The target was the immunoglobulin superfamily containing leucine-rich repeat protein-like isoform X2 of the wasp spider, Argiope bruennichi. Its binding site was made mostly of loops, with hydrophobic side chains interspersed with polar ones.

This was the target sequence used: MFPTPANIQILDFSWNKISVLPDDIFNNMPTLTDVFLEGNRLKTFPARTWEKLIDNNLSQVTLADNPIVCDCGIKWYTKKRRSVRVTGKCAEPQNLRNYNLIQLTPGDFNYCPK

And this was the starting minibinder, 67 residues long: MWEPVLNLPLPKVSPDARIQVQRDPDTGAWKVRATRDGRVVDEPVADEAEGYRVHIRKLQERLAANQ

Co-folded model of the target and the binder:
């Protein structure tokens, strides 16, 4: 049985215990503009899940109070236009601790292989 | 004892309506529990990721049916 799409614009999963999101979690949500994930257990902000949404659909994603590790896996975001409101801070590594994600630059990740 | 990893109340559907992704910490099992009007339906899932996929599907179904 195929789901009947509802026109979900706002998805609020804040203050749960989510530690991972599948790459395709939002693929069947063409009207999605706001995703609230504040206060979860997410360690990553991977391009596979988010880049298409950031490029096209989203107005906002909130990641405050998640233990985001700002390593090479987040470098893709540093190269994007900041037209989407993204909240959240790096929990690791130590040299980036407490930096807002939106403050990260490609230069912070020059050690990465691309 | 099943513990919720994601709990989404749906008070516009009914006062007790909610969809949860739950984990049994003793066995490592996962399920999605949908509650409405005193009825509980559980759907076992293979892992956490499938739990979120099923959760989204059930959410879309609930909102479409409530229109």
């Amino acid at each position: 049985m195929f789901p009947t799409p509802a026109n979900i614009q706002i998805l609020d999963f804040s203050w749960n215990k989510i530690s991972v999101l599948p790459d395709d979690i939002f693929n069947n949500m063409p009207t999605l503009t706001d995703v609230f994930l504040e206060g979860n257990r997410l360690k990553t902000f991977p391009a596979r899940t988010w880049e298409k949404l950031i490029d096209n659909n989203l107005s906002q994603v909130t990641l405050a109070d998640n233990p985001i590790v700002c390593d090479c896996g987040i470098k893709w975001y540093t190269k994007k236009r900041r037209s989407v409101r993204v909240t959240g801070k790096c929990a690791e590594p130590q040299n980036l601790r407490n930096y807002n994600l939106i403050q990260l630059t490609p230069g912070d990740f020059n050690y990465c292989p691309k | 004892m099943w513990e919720p990893v994601l709990n989404l109340p749906l008070p516009k559907v009914s006062p007790d309506a909610r969809i949860q992704v739950q984990r049994d910490p003793d066995t490592g099992a996962w399920k999605v529990r949908a509650t409405r009007d005193g009825r509980v339906v559980d759907e076992p899932v293979a892992d956490e990721a499938e739990g979120y996929r099923v959760h989204i599907r059930k959410l879309q179904e609930r909102l479409a049916a409530n229109q």

All the structures and effects described here came from computation, not from experimental measurement.

The binder met the site with its first strand and first helix. On the strand, V5 made a backbone hydrogen bond with target K17, the backbone of N7 bonded to target N16, and L6 lay against target F13, N16 and I18. On the helix, E48 hydrogen-bonded to target S19, R53 formed a salt bridge with target D24, and Q60 bonded to the backbone of target N28. Binder A49, Y52, H55 and I56 covered a hydrophobic patch including target F13, P22 and I25, while L59 and L63 rested on target I8. Each step was compared with the baseline, the best design up to that point.

Step 1, L6->M + E48->Q + L63->I, ranked far lower than the starting design. The original residues had touched target F13, S19 and I8, respectively, so three parts of the interface changed together. The variant could not be placed reliably on the target, and no single mutation could be blamed.

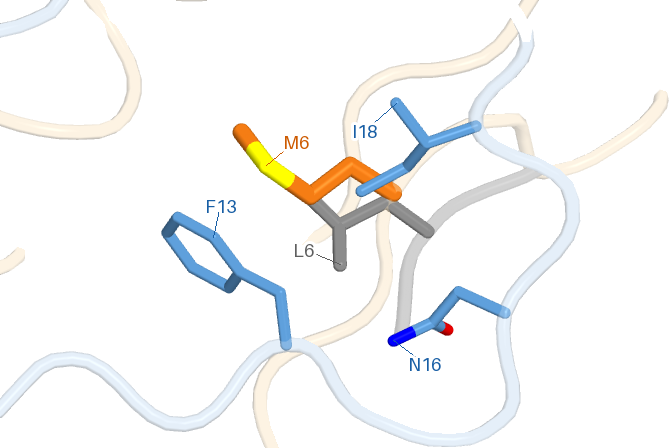
L6->M is shown with the old side chain in gray, the new one in orange, and target F13, N16 and I18 in blue. Only one of the repeated predictions is pictured each time, with dashes for its possible hydrogen bonds; only those that persist from model to model count as bonds in the text.

With K58->L + R62->I in step 2, predicted affinity rose. Neither helix position made a lasting contact with the target before or after, so the contacts did not explain the gain. Replacing two positive charges with hydrophobic side chains may have acted indirectly, through the binder's own packing or charge. Both mutations entered the baseline.

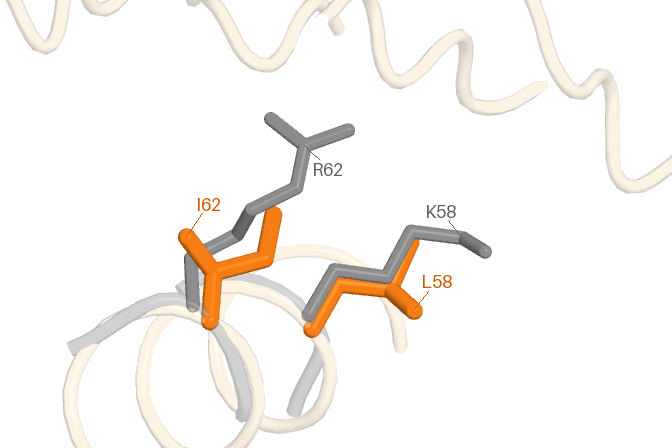
K58->L + R62->I is shown, with no target residue near enough to draw.

Step 3, K12->N + A49->I + Y52->L, was predicted to boost binding. On the helix, A49 had touched only target P22, whereas isoleucine also reached V20. Y52 had lain against target I18, V20 and P22, and leucine settled on P22 and I25. Loop position 12 stayed out of the interface. Elsewhere, binder E48 gained packing against target S19, and binder I56 lost target L11. The aliphatic pair plausibly fitted better around the target's proline, although no mutation was tested alone. All three were carried forward.

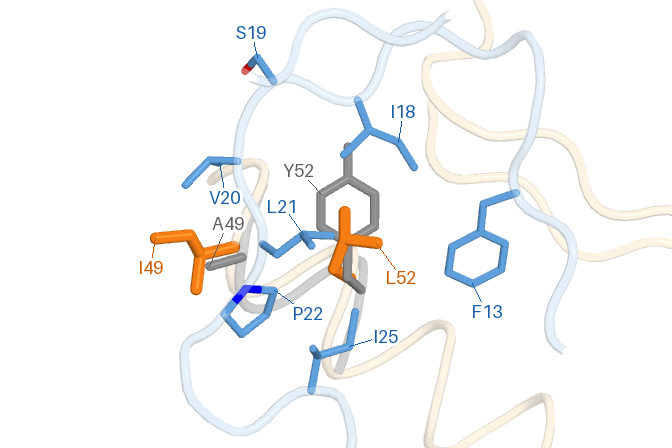
A49->I + Y52->L is shown among target I18, V20, P22 and I25.

In step 4, E48->I + L59->I sent computed binding sharply down. I48 still touched target V20, but its hydrocarbon side chain could not replace glutamate's hydrogen bonds to target S19. Farther along the helix, residue 59 shifted from target I8 to F13. Either change could have been costly, and the baseline stood.

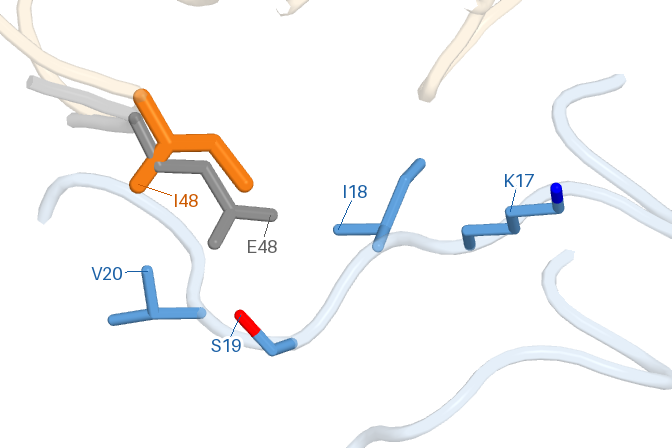
E48->I appears beside target K17, I18, S19 and V20.

Step 5, N7->V + L52->M, left predicted affinity essentially unchanged. Valine kept the hydrogen bond to target N16, understandably, since the binder's backbone made it. Methionine retained target P22 and I25 and added F13 and I18, while binder L63 picked up target A6. More contact brought no evident benefit, and neither mutation was kept.

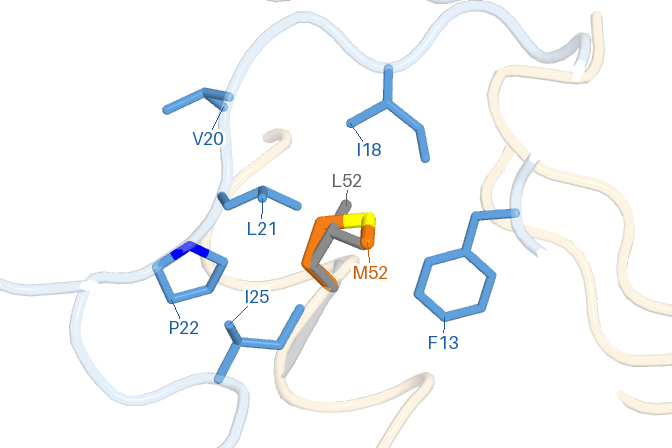
L52->M is drawn with target F13, I18, P22 and I25.

The step 6 variant, L6->F + I49->M, was predicted to bind much more weakly. Both new side chains kept their predecessors' partners, and binder L63 gained target A6, but binder H55 and I56 lost target F13. Perhaps a bulky ring on the strand hindered the helix's approach to that shared phenylalanine, though methionine may also have contributed.

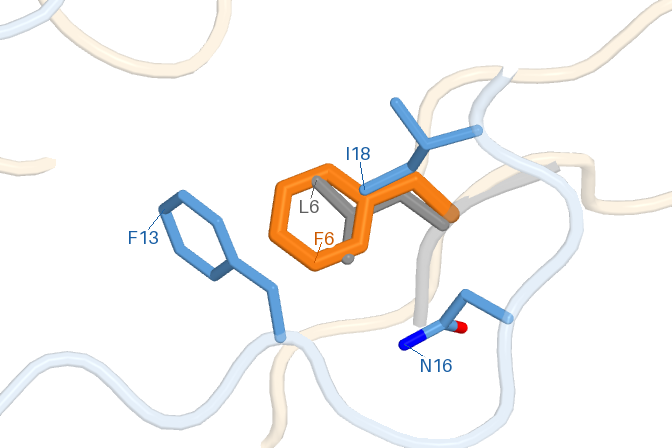
L6->F is seen against target F13, N16 and I18.

Step 7 combined L6->N + E48->Q + R53->N, and predicted affinity fell steeply. Binder N6 kept leucine's neighbors and added a hydrogen bond to target N16, while Q48 preserved the hydrogen bonds to target S19. N53 still touched target P22 but lost the salt bridge to D24. That loss, or the cost of burying a polar amide against target F13 and I18, may have outweighed the new bond.

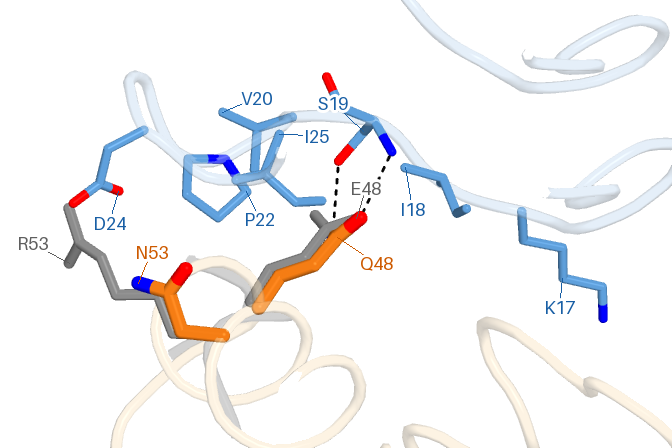
E48->Q + R53->N is shown alongside target S19, V20, P22 and D24.

Next, step 8's E48->D + L59->I + L63->F ranked far below the baseline. No dependable bound structure emerged. Aspartate kept the charge but might have been too short to reach target S19, and both leucines that had rested on target I8 changed shape. Without new contacts to inspect, these explanations remained guesses.

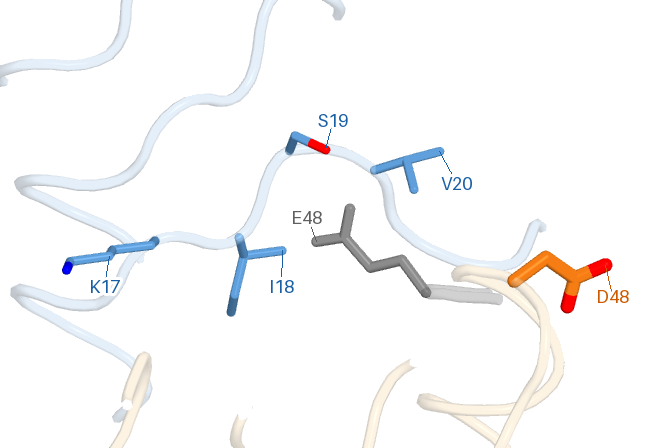
E48->D, with the variant laid onto the baseline's pose, is shown near target K17, I18, S19 and V20.

E48->P + L52->F, in step 9, was predicted to diminish binding greatly. Proline retained only the contact with target V20, giving up the hydrogen bonds to S19. Phenylalanine added target I18 to leucine's partners, but binder I56 lost target F13. The larger ring apparently did not compensate for what the helix gave up on either side.

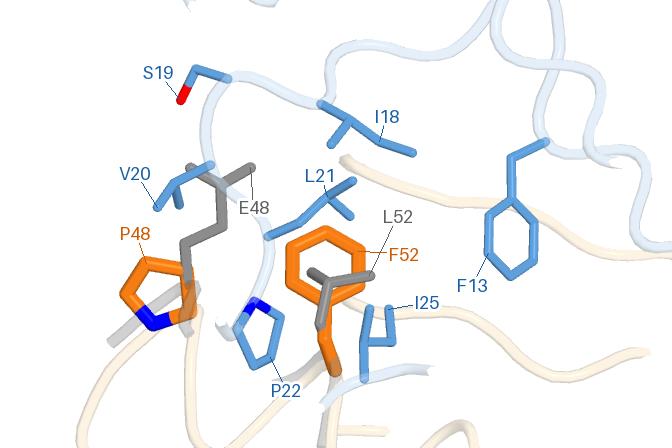
E48->P + L52->F is pictured with target F13, I18, S19, V20, P22 and I25.

For step 10, L6->M + E48->W + I49->L, computed binding went down a long way. The old residues had covered target F13 and much of the stretch from N16 to P22, but the variant's placement was too uncertain to assign contacts. Tryptophan in place of glutamate was the most drastic change chemically, though not necessarily the cause.

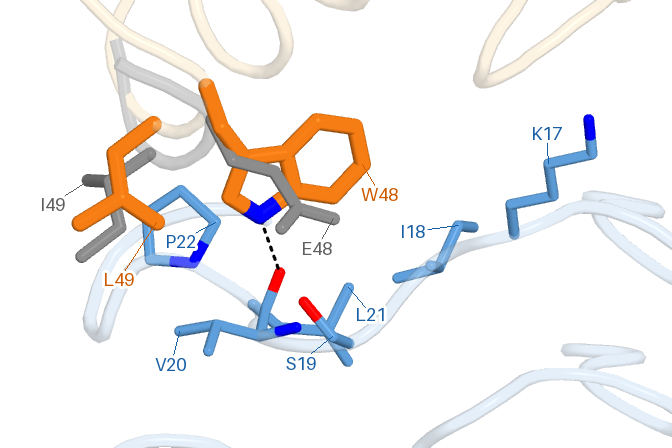
E48->W + I49->L appears with target I18, S19, V20 and P22.

Step 11 introduced R53->I + L59->H and ranked much lower. Isoleucine could not reproduce arginine's salt bridge with target D24, and histidine was more polar than the leucine that had met target I8. Both were plausible liabilities, but there was no trustworthy model of the complex in which to check them.

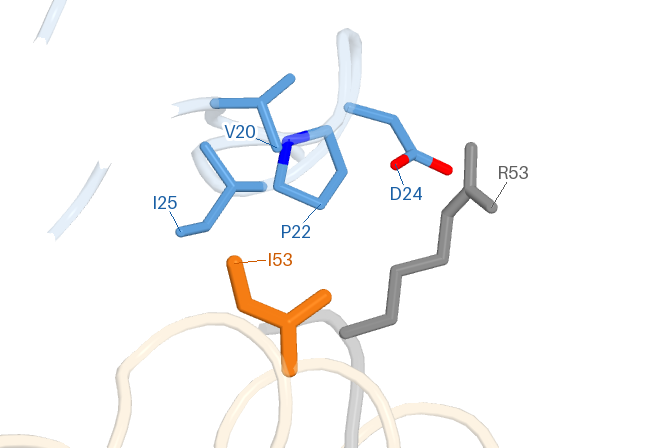
R53->I is shown near target V20, P22, D24 and I25.

After I49->D + E50->G + R53->D in step 12, predicted affinity fell heavily. The binder adopted a different pose. Residue 49 left target V20 and P22, residue 53 traded target P22 and D24 for I10, and residue 50, previously out of contact, just grazed target N7 and Q9. Acidic groups probably suited neither the hydrophobic patch nor the target's aspartate, and glycine may have loosened the helix.

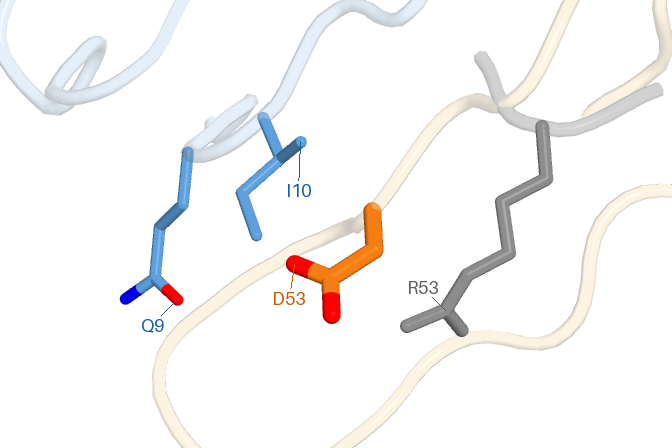
R53->D, with the old binder laid onto the new pose, is shown beside target Q9 and I10.

Step 13, E48->M + R53->K + H55->E, was predicted to bind far more weakly. Lysine preserved the salt bridge with target D24. Methionine, however, lay against target I18 and V20 without bonding to S19, and E55 lost histidine's contact with target F13. Keeping the charge pair was evidently not enough, even with new packing from binder L52 and I56.

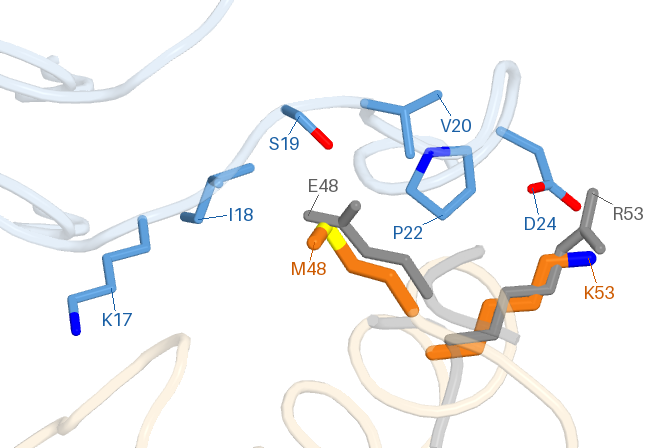
E48->M + R53->K is drawn among target I18, S19, V20, P22 and D24.

In step 14, T27->D + E48->L + R53->D ranked lower. The binder's loop position 27 stayed clear of the target, L48 kept target V20 but lost S19, and D53 put a negative charge near target D24 where a salt bridge had been. Both helix changes looked unfavorable, and the contacts did not explain why the drop was milder than earlier ones.

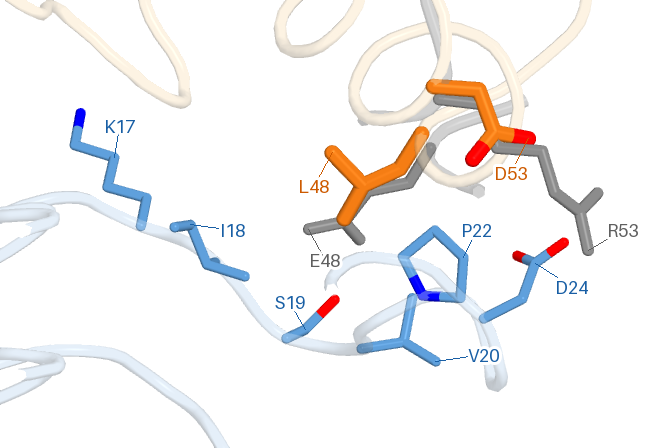
E48->L + R53->D is seen with target S19, V20, P22 and D24.

Step 15 brought V5->Q + Q60->E, and computed binding went down markedly. On the strand, Q5 maintained both the backbone bond and the packing with target K17. On the helix, E60 lost the hydrogen bond to the backbone of target N28 and only brushed its surroundings. Glutamine can donate a hydrogen bond to a carbonyl and charged glutamate cannot, which made this mutation the likelier cause.

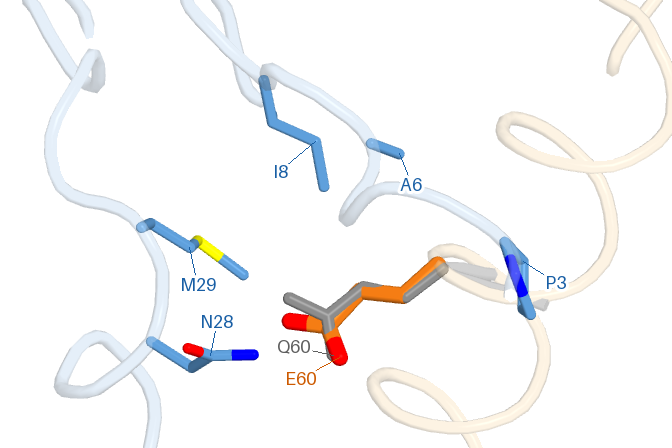
Q60->E is shown amid target P3, A6, I8, N28 and M29.

With L6->M + L63->Y, step 16 ranked far lower. Methionine still touched target F13, N16 and I18, and tyrosine still touched target I8. The unchanged partners offered no explanation, although leucine's particular shape may have mattered at one or both positions.

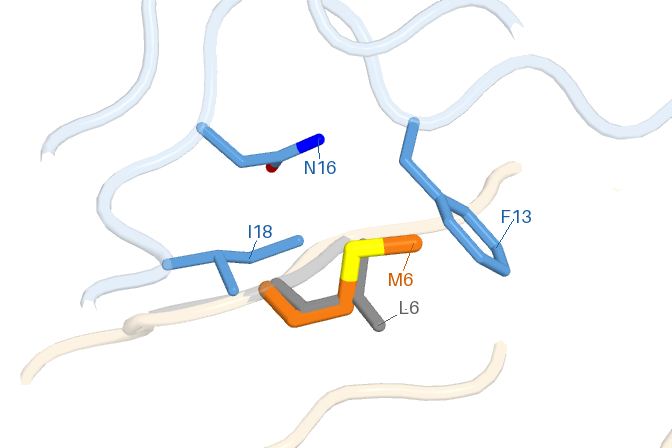
L6->M is pictured next to target F13, N16 and I18.

Step 17, L6->V + R53->Y, was predicted to diminish binding severely. The binder found no well-defined position on the target. Valine offered less reach toward target F13 and I18, and tyrosine had no positive charge for target D24, so strand and helix may both have suffered.

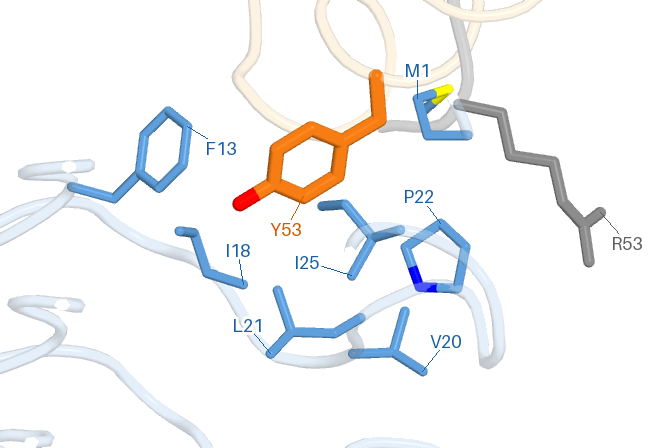
R53->Y appears with target residues including V20, P22 and I25.

In step 18, L6->A + E48->L lowered predicted affinity. Alanine held on to target I18 but no longer reached F13 or N16, and leucine again touched target V20 without bonding to S19. Lost packing and lost hydrogen bonds could each have contributed, and the baseline was retained.

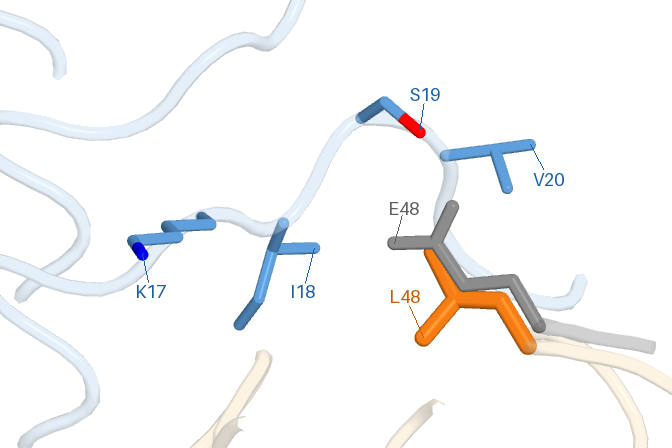
E48->L is drawn beside target K17, I18, S19 and V20.

The best design overall was therefore the one from step 3, carrying K12->N + A49->I + Y52->L + K58->L + R62->I. It ranked far higher than the start, and its interface was predicted with confidence.

This was its sequence: MWEPVLNLPLPNVSPDARIQVQRDPDTGAWKVRATRDGRVVDEPVADEIEGLRVHIRLLQEILAANQ

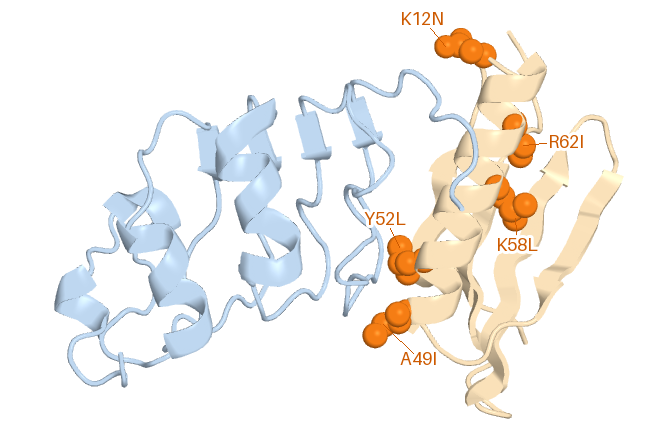
The whole final complex is shown with the target in pale blue, the binder in pale orange, and side chains that differ from the start as orange spheres.

So what did this target want from a binder? The predictions favored a strand and a helix sharing its hydrophobic surface. On the strand, positions 5 and 7 supplied backbone hydrogen bonds to target K17 and N16 that survived changes of side chain, while binder L6 and L8 met target F13. Every variant that replaced L6 ranked lower, though always in company with other mutations.

On the helix, the predictions favored aliphatic side chains at 49 and 52 around target V20, P22 and I25, with methionine apparently tolerated at 52. Binder H55 and I56 covered target F13, and leucines at 59 and 63 covered target I8. The hydrophobic pair at 58 and 62 was also favored, without any steady contact. The preferred polar groups were glutamate at 48 for target S19, a positive side chain at 53 for target D24, and glutamine at 60 for the backbone of target N28.

The predictions disfavored combinations that removed those polar partnerships, put acidic residues at 49, 53, 55 or 60, or introduced aromatic rings at 6 or 63. Because mutations always came in groups, these preferences remained inferences, but adding contacts was not in itself enough to raise predicted affinity.